Side-chain swaps in a nanobody modelled against a Thalassoglobus DUF4279 protein

A tyrosine near the C-terminus of the target, a DUF4279 domain-containing protein from Thalassoglobus, offered its ring to two of the binder's loops. It belonged to a surface of strands that mixed aromatic and charged side chains, with loops around the rim. The binder was a nanobody (VHH), and each variant was compared with the incumbent, the best design up to that point. All structures and effects on binding were computed, and none was measured.

Target sequence: MSVLRVYGQSLDLDAALAACRLKVCATQCRGEKGVSDSDRGFSQNAIFVEFTDVGIDDFERQVENALSFLSQNQTAIADLVGARGVEEAYLDCCIPRLDVAAQSAVFSTRLVHAAGRLNLGLCLSLYEVS

Starting nanobody: EVQLVESGGGLVQPGGSLRLSCTASGMTTFIPPMGWYRQAPGNQRELAATIFHGGYKNYADSVKGRFTISRDKNTVYLQMNSLKPEDTAVYYCHLTALPTPRSAVQYWGQGTQVTVSS

Co-folded model of the target and the binder:
Amino acid sequence: MSVLRVYGQSLDLDAALAACRLKVCATQCRGEKGVSDSDRGFSQNAIFVEFTDVGIDDFERQVENALSFLSQNQTAIADLVGARGVEEAYLDCCIPRLDVAAQSAVFSTRLVHAAGRLNLGLCLSLYEVS
Amino acid sequence: EVQLVESGGGLVQPGGSLRLSCTASGMTTFIPPMGWYRQAPGNQRELAATIFHGGYKNYADSVKGRFTISRDKNTVYLQMNSLKPEDTAVYYCHLTALPTPRSAVQYWGQGTQVTVSS
């Protein structure tokens, strides 16, 4: 799940997708039932863009590919993140959940700066493995 | 509402093969991690295989080399070859969705029985 995630309750998906110059891999529509036992469905519209196909086992390369993605697509990302109704946007990287007392993953200073300039948060998703 | 519908379980002799499938309905084109867990009688549910966005695949050591996971959009498949009596279990389709930036939701199928027996 190495994706740019863009969320907003009032995000106009049709308009944002029509203007988007990034390859969108998925969307989420507010109110569609597809998540929890809530009868309200999804609470926000969302757009997802894959930035690398690097696996869960190589966090450092996910960070390097995220940095390349931001560098190569600055204007397209800024336009998407700045679209009307966008409330939050994140780069989501993934690591395996380990059975250890402590586990760390370090985002490089360069990625932190590049993401910050584009109003992107950083997200780390931990997935169970074997 | 998201629903996971499994099929393909059954009774097979040792050394045989089965192909499980699971379709996630009630979702748009979102492609969350999907996979299979299994539970033998008296045991805890354990991970068998997961497929991630981008095609990365994770397998339990006990099935590696014998099982192959694959995905076509909202449908995940588990090709199970060289089946052993130890593979006898209920197999549950599983997915993890991230509907908000701060929460994950896990979905489970109803389960399909796989029995490997003479």
């Amino acid at each position: 799940m190495s994706v740019l995630r863009v969320y907003g309750q009032s995000l106009d998906l049709d308009a944002a997708l029509a203007a988007c110059r990034l390859k969108v891999c998925a969307t989420q529509c507010r109110g569609e039932k597809g998540v929890s036992d809530s009868d309200r469905g999804f609470s926000q519209n969302a757009i997802f863009v894959e930035f690398t196909d690097v696996g869960i086992d190589d966090f450092e390369r996910q960070v390097e590919n995220a940095l390349s993605f931001l560098s190569q697509n600055q204007t397209a990302i800024a336009d998407l993140v700045g679209a009307r109704g966008v409330e939050e946007a994140y780069l989501d990287c993934c690591i395996p959940r380990l059975d250890v007392a402590a586990q760390s993953a370090v985002f490089s200073t360069r990625l932190v700066h590049a993401a910050g300039r584009l109003n992107l948060g950083l997200c780390l998703s931990l997935y169970e493995v074997s | 509402e998201v629903q996971l519908v499994e099929s393909g379980g059954g009774l097979v002799q040792p050394g045989g093969s089965l192909r499980l499938s699971c379709t996630a309905s009630g979702m748009t084109t979102f492609i969350p991690p999907m996979g299979w867990y299994r539970q033998a009688p008296g045991n805890q549910r354990e991970l068998a295989a997961t497929i991630f966005h981008g095609g990365y695949k994770n397998y339990a050591d006990s099935v590696k080399g014998r099982f192959t996971i694959s995905r076509d959009k909202n449908t995940v498949y588990l090709q199970m070859n060289s089946l052993k009596p130890e593979d006898t279990a209920v197999y549950y389709c599983h997915l993890t969705a991230l509907p908000t930036p701060r929460s994950a939701v896990q979905y489970w199928g109803q389960g399909t029985q796989v029995t490997v027996s003479s």

Residues are numbered sequentially along each chain, without an antibody numbering scheme. In the starting model, the binder's CDR1 loop lay against target Met1, Phe48 and Tyr127. CDR2 shared Met1 and Tyr127 and reached target Glu50, Ile56, Asp57 and Val129, while CDR3 stretched from target Arg5, Tyr7, Glu88 and Tyr90 to the loop around Gly34.

(1) Leu98Tyr, in CDR3, ranked lower than the starting design. The leucine had rested against target Arg5, with its backbone hydrogen-bonded to target Tyr7. The variant gave no reliable pose, so its contacts could not be assigned. A rigid ring tipped with a hydroxyl may have suited the space beside the arginine less well than a wholly nonpolar side chain.

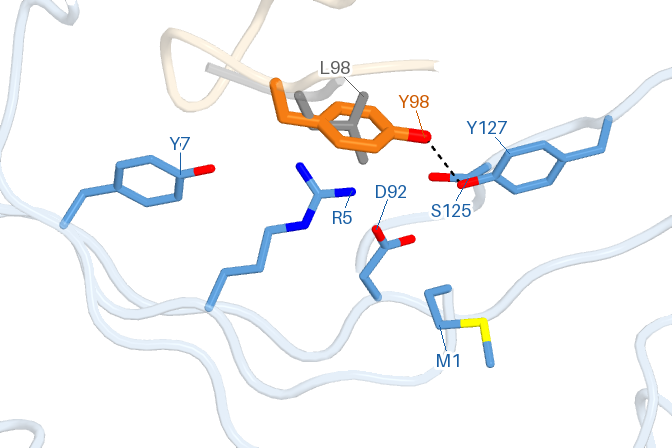
Leu98Tyr is shown near target Arg5, Tyr7, Asp92 and Tyr127, with the old side chain gray, the new one orange and target residues blue. Each close-up shows one of several predicted models, with close polar atoms joined by dashes; some don't hold up in repeat predictions, and the text doesn't count them.

(2) Tyr107Pro was predicted to weaken binding greatly. At the end of CDR3, the tyrosine had covered target Gly34 and Val35, where the lack of a glycine side chain lets a flat ring approach the backbone. The variant could not be placed with confidence. Proline probably gave up that cover and, with its restricted backbone and missing amide hydrogen, may also have distorted the base of the loop.

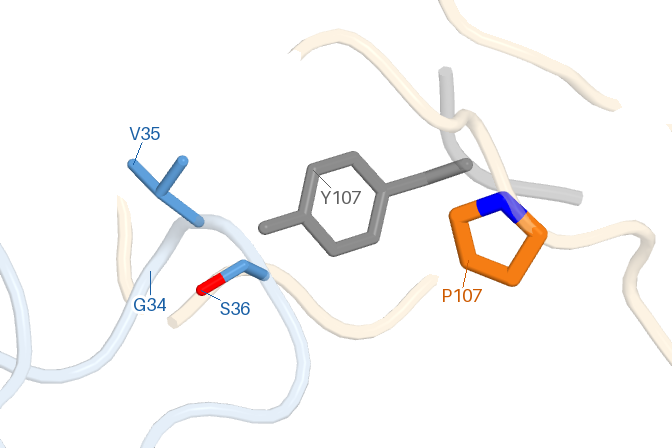
Tyr107Pro is shown beside target Gly34, Val35 and Ser36, with the variant laid onto the earlier design's pose.

(3) Tyr56Asp, in CDR2, underperformed in silico. The ring had leaned on target Ile56 and Asp57, and no dependable arrangement emerged without it. Aspartate would offer little surface to the isoleucine and bring a negative charge toward another, either of which could account for the decline.

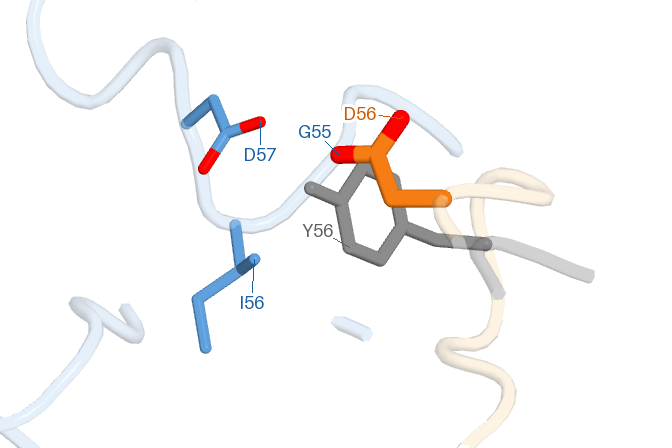
Tyr56Asp is drawn with target Gly55, Ile56 and Asp57.

(4) With Pro99Tyr + Pro101Met, predicted affinity was lower. Binder Pro99 had touched target Phe42 and made a backbone hydrogen bond to Gln28, while binder Pro101 had nestled among target Tyr7, Glu88 and Tyr90. The new pose was uncertain. Replacing both prolines with larger residues may have loosened or crowded CDR3, but the cost could not be assigned to either swap.

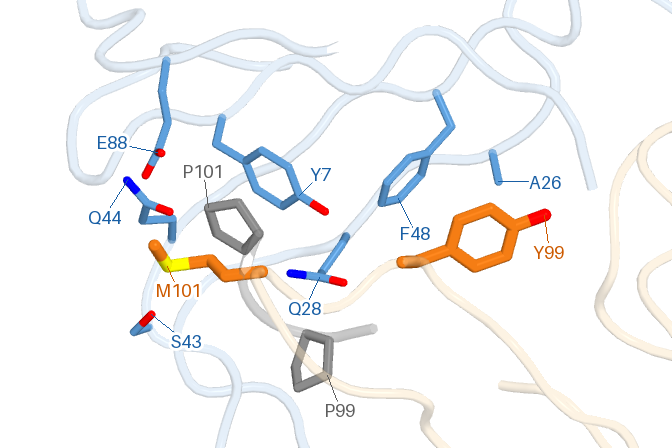
Pro99Tyr + Pro101Met appears among target Tyr7, Gln28, Gln44, Phe48 and Glu88.

(5) Val105Pro ranked lower, leaving the starting design as the incumbent. This CDR3 valine had sat against target Ser36, and the variant's model was too doubtful to supply new contacts. Since both residues are small and nonpolar, the constraint that proline puts on the backbone seemed the likelier cause.

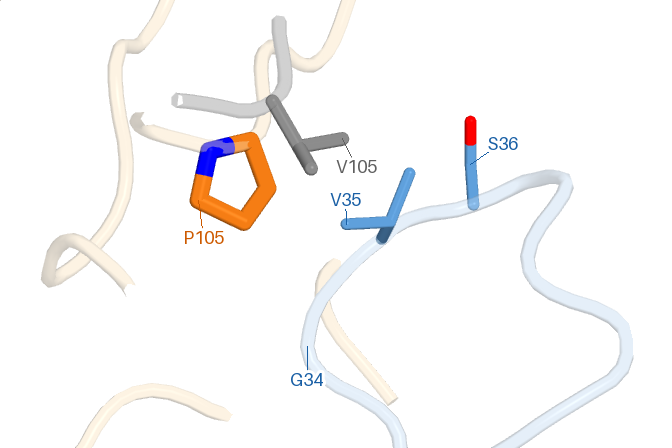
Val105Pro is shown next to target Gly34, Val35 and Ser36.

(6) Thr28Asp, in CDR1, left predicted affinity about the same and was not kept. The threonine had only grazed target Thr27, Gln28 and Glu32, and the aspartate found no consistent partner. Elsewhere, binder Tyr107 gained contact with target Ser36. The side chain at position 28 apparently contributed little.

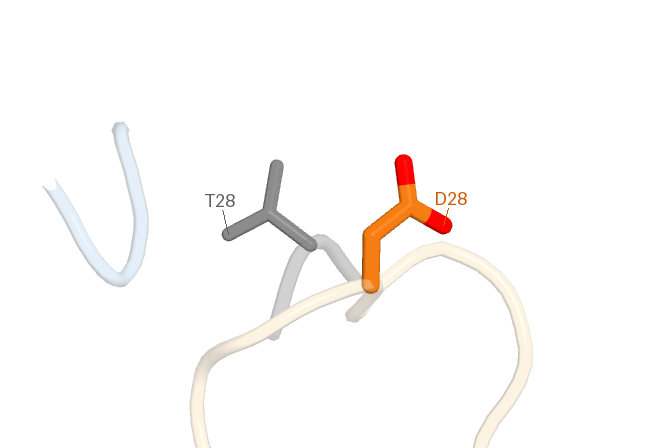
Thr28Asp is shown with the old binder laid onto the new pose and no target residue close enough to draw.

(7) Pro99Thr ranked about level with the incumbent, so proline stayed. Threonine preserved the backbone hydrogen bond to target Gln28 but lost the contact with Phe42, and binder Leu98 lost its backbone bond to target Tyr7. Proline was thus not essential here, suggesting that variant 4 had suffered from the bulk of tyrosine, the swap at position 101, or both.

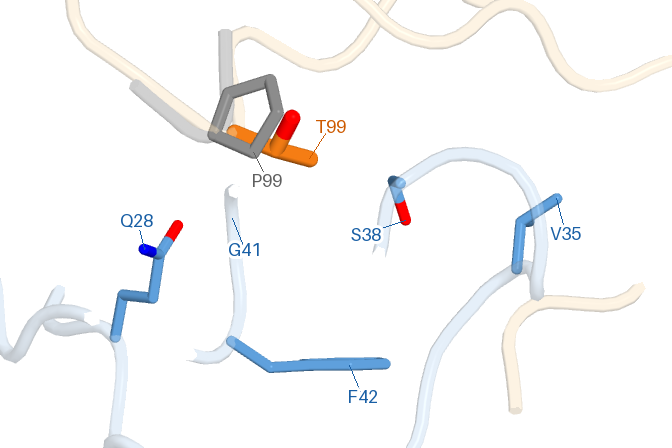
Pro99Thr is drawn with target Gln28, Val35 and Phe42.

(8) Gly54His, in CDR2, made no clear difference to predicted binding and was set aside. Glycine had scarcely reached target Asp53, whereas histidine lay against both Asp53 and Glu50 and hydrogen-bonded to the latter. The added contacts may have been offset by the cost of stripping water from polar groups or of losing glycine's backbone freedom.

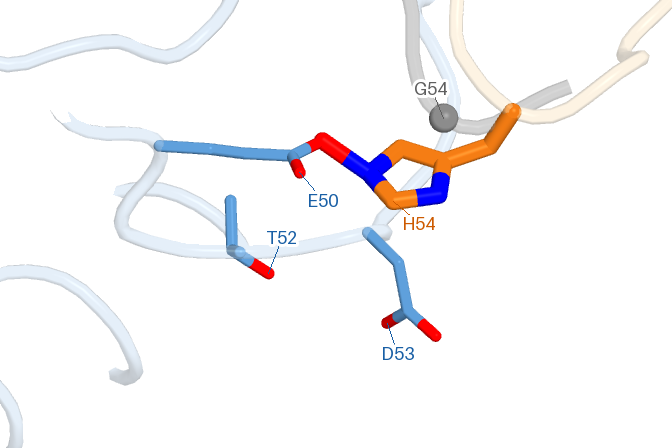
Gly54His appears beside target Glu50, Thr52 and Asp53.

(9) Gly54Tyr + Tyr56Leu was predicted to weaken binding. In the incumbent, Gly54 had brushed target Asp53 and Tyr56 had covered target Ile56 and Asp57; the variant had no trustworthy pose. Together with variant 3, this hinted that the ring at position 56 mattered, although the new tyrosine at 54 could also have been responsible.

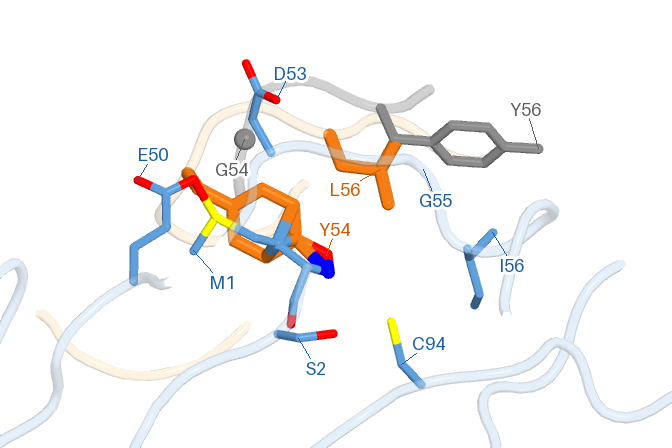
Gly54Tyr + Tyr56Leu is shown with target Met1, Glu50, Asp53, Gly55 and Ile56.

(10) Thr100Ser, in CDR3, outperformed the starting design in silico and became the incumbent. Threonine had made only glancing contact with target Arg5, Tyr7 and Ser43, and serine was similarly marginal beside Tyr7, Ser43 and Gln44. The contacts did not explain the gain. Removing a branched side chain between two prolines may have let the loop settle more easily.

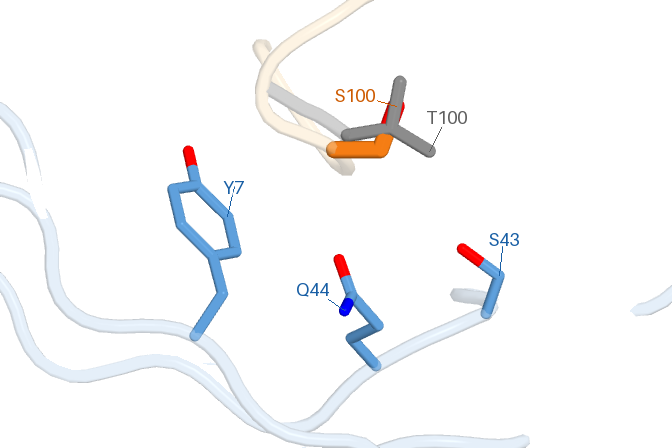
Thr100Ser is drawn near target Tyr7, Ser43 and Gln44.

(11) Asn58Thr, in CDR2, ranked about the same as the new incumbent and was not adopted. Threonine kept the contact with target Val129 and added a hydrogen bond to its backbone. Binder Leu47 and His53 gained contacts with target Ser130 and Asp53, respectively, but binder Tyr59 lost a backbone hydrogen bond to Ser130. These changes may have roughly cancelled.

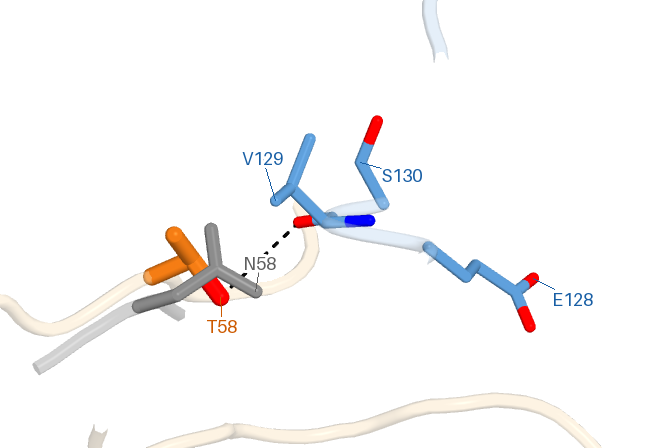
Asn58Thr is shown alongside target Glu128, Val129 and Ser130.

(12) For Phe52Arg, predicted affinity was far lower. This CDR2 phenylalanine had pressed against target Ile56 and Tyr127, a largely nonpolar patch well suited to an aromatic ring. No convincing complex was obtained with arginine, which presumably sacrificed that fit and put a charge where burial was costly.

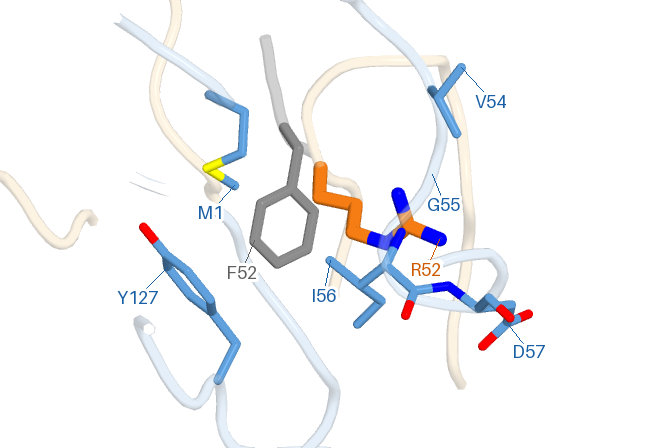
Phe52Arg appears among target Met1, Ile56, Asp57 and Tyr127.

(13) Thr28Ser + Ile31Asn, both in CDR1, was about neutral in silico and was not retained. Binder Thr28 had by now formed a hydrogen bond to the backbone of target Thr27, whereas serine only skimmed Cys25, Ala26 and Thr27. Position 31 hardly met target Met1 with either side chain. Binder Phe30 gained contacts with target Val3 and Cys25, and binder His53 bonded to the backbone of target Thr52, while binder Tyr37 lost its hydrogen bond to target Glu128. The interface seemed to shift without net benefit.

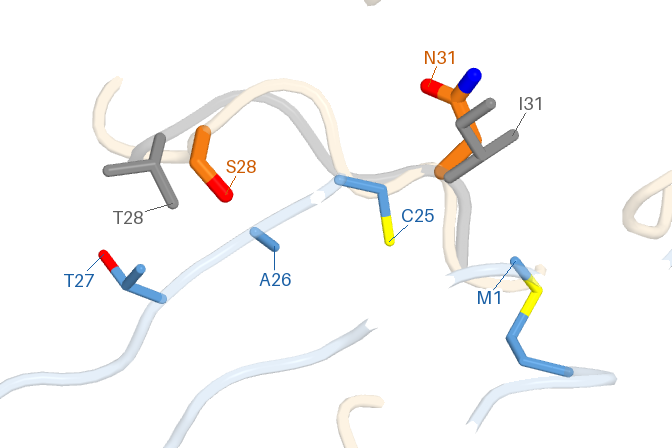
Thr28Ser + Ile31Asn is shown with target Met1, Cys25, Ala26 and Thr27, with the old binder laid onto the new pose.

(14) Leu98Phe + Tyr107Trp roughly matched the incumbent in predicted affinity, and neither swap was carried forward. Phenylalanine still rested on target Arg5, though its backbone bonded to Gln28 in place of Tyr7. Tryptophan kept target Gly34 and traded Val35 for Lys33 and Phe42, and the backbone of binder Pro99 gained hydrogen bonding to target Ser43. Unless the swaps masked each other, position 107 accepted another aromatic residue, and the penalty in variant 1 came more from the hydroxyl than the ring.

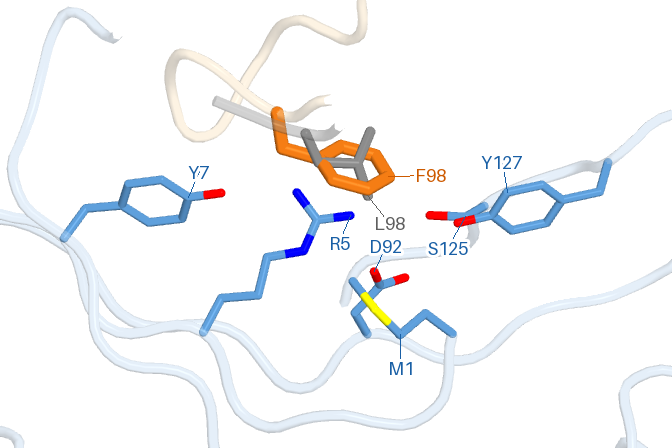
Leu98Phe is drawn with target Arg5, Tyr7, Asp92 and Tyr127.

(15) Phe52Tyr underperformed the incumbent in silico. It merely added a hydroxyl to the ring that had lain against target Ile56 and Tyr127, yet the variant could not be positioned reliably. Taken with Phe52Arg, this suggested a snug site with little tolerance for extra length or polarity.

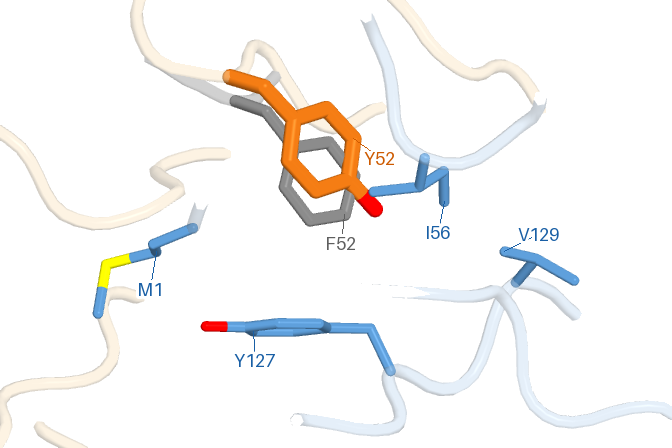
Phe52Tyr is shown among target Met1, Ile56, Tyr127 and Val129.

(16) Pro32Arg, in CDR1, was predicted to strengthen binding and joined Thr100Ser in the incumbent. Proline had made only slight contact with target Met1. Arginine formed a salt bridge with target Asp92, lay along Cys94 and Tyr127, and hydrogen-bonded to Ser125, Tyr127 and the Met1 backbone; its own backbone also bonded to Tyr127. Elsewhere, binder Thr28 and Thr29 paired backbone to backbone with target Thr27, and binder Val2 picked up contact with target Gly34. The gain plausibly came from a side chain long enough to cross the aromatic surface and reach an unused acidic partner.

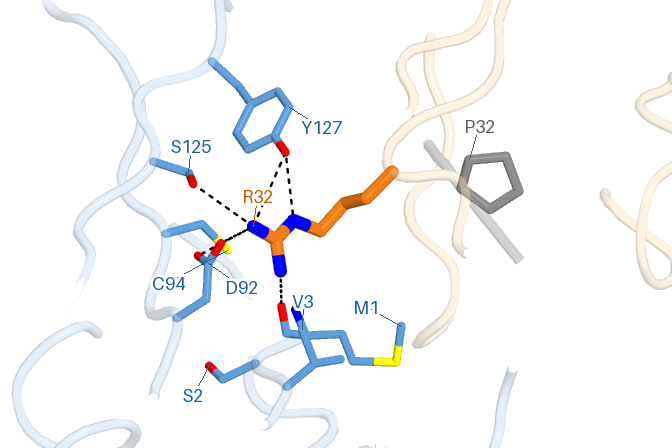
Pro32Arg appears with target Met1, Asp92, Cys94, Ser125 and Tyr127.

(17) His53Ser + Asn58Thr, both in CDR2, ranked far higher and became the incumbent. His53, which had bonded to target Glu50 in the starting model, by this stage only rested on Met1; serine restored a hydrogen bond to Glu50. Thr58 again kept contact with target Val129 and bonded to its backbone. Binder Phe30 exchanged target Met1 for Glu50, and binder Tyr37 and Leu47 closed against target Glu128, although binder Arg32 lost its bonds to target Met1 and Ser125. Because Asn58Thr had been neutral alone, the smaller residue at 53 or the combination probably allowed better seating. That earlier test lacked Arg32, however, and His53Ser was never tried separately.

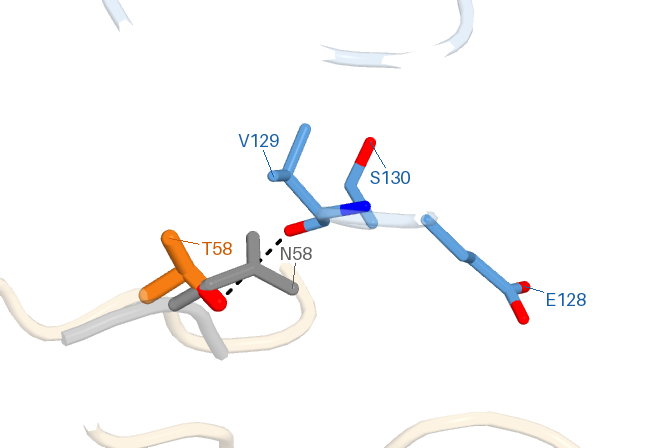
Asn58Thr is drawn beside target Glu128, Val129 and Ser130.

The best design overall was variant 17, which carried Pro32Arg + His53Ser + Asn58Thr + Thr100Ser and had a far higher predicted affinity than the starting nanobody.

Final nanobody: EVQLVESGGGLVQPGGSLRLSCTASGMTTFIRPMGWYRQAPGNQRELAATIFSGGYKTYADSVKGRFTISRDKNTVYLQMNSLKPEDTAVYYCHLTALPSPRSAVQYWGQGTQVTVSS

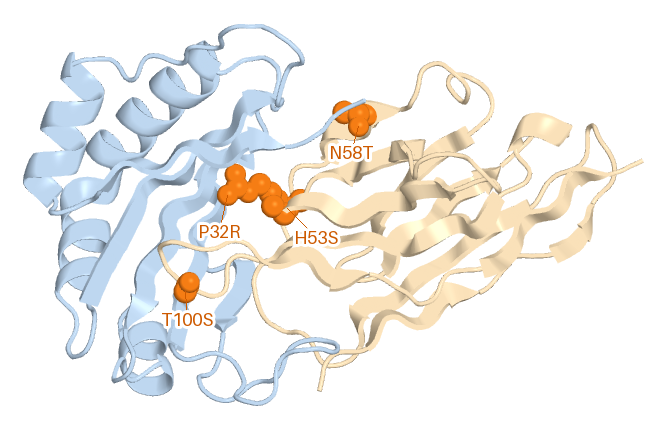
The whole final complex is shown with the target pale blue, the binder pale orange and the side chains that differ from the start as orange spheres.

The predictions favored a binder that surrounded target Tyr127, as binder Arg32, Pro33, Phe52 and Thr96 did in the confidently modelled final interface. Position 52 did best with a nonpolar ring, and position 32 with a long, positively charged side chain that reached target Asp92, despite the like charge of target Arg5 nearby. In CDR2, the favored combination was a small hydroxyl-bearing residue at 53 for target Glu50 and threonine at 58 for the backbone of target Val129, with Tyr56 retained over target Ile56 and Asp57.

In CDR3, the models favored a nonpolar residue at 98 against target Arg5, serine at 100, and an aromatic ring at 107 over target Gly34. Other contacts looked useful but were not tested individually: binder Phe30 on target Val3 and Phe48, binder Pro101 against target Tyr7 and Tyr90, and the salt bridge from binder Arg102 to target Glu88. Positions 28, 31, 54 and 99 tolerated some swaps without predicted gain, even when contacts were added. The predictions argued against arginine or tyrosine at 52, aspartate at 56, tyrosine at 98, and proline at 105 or 107.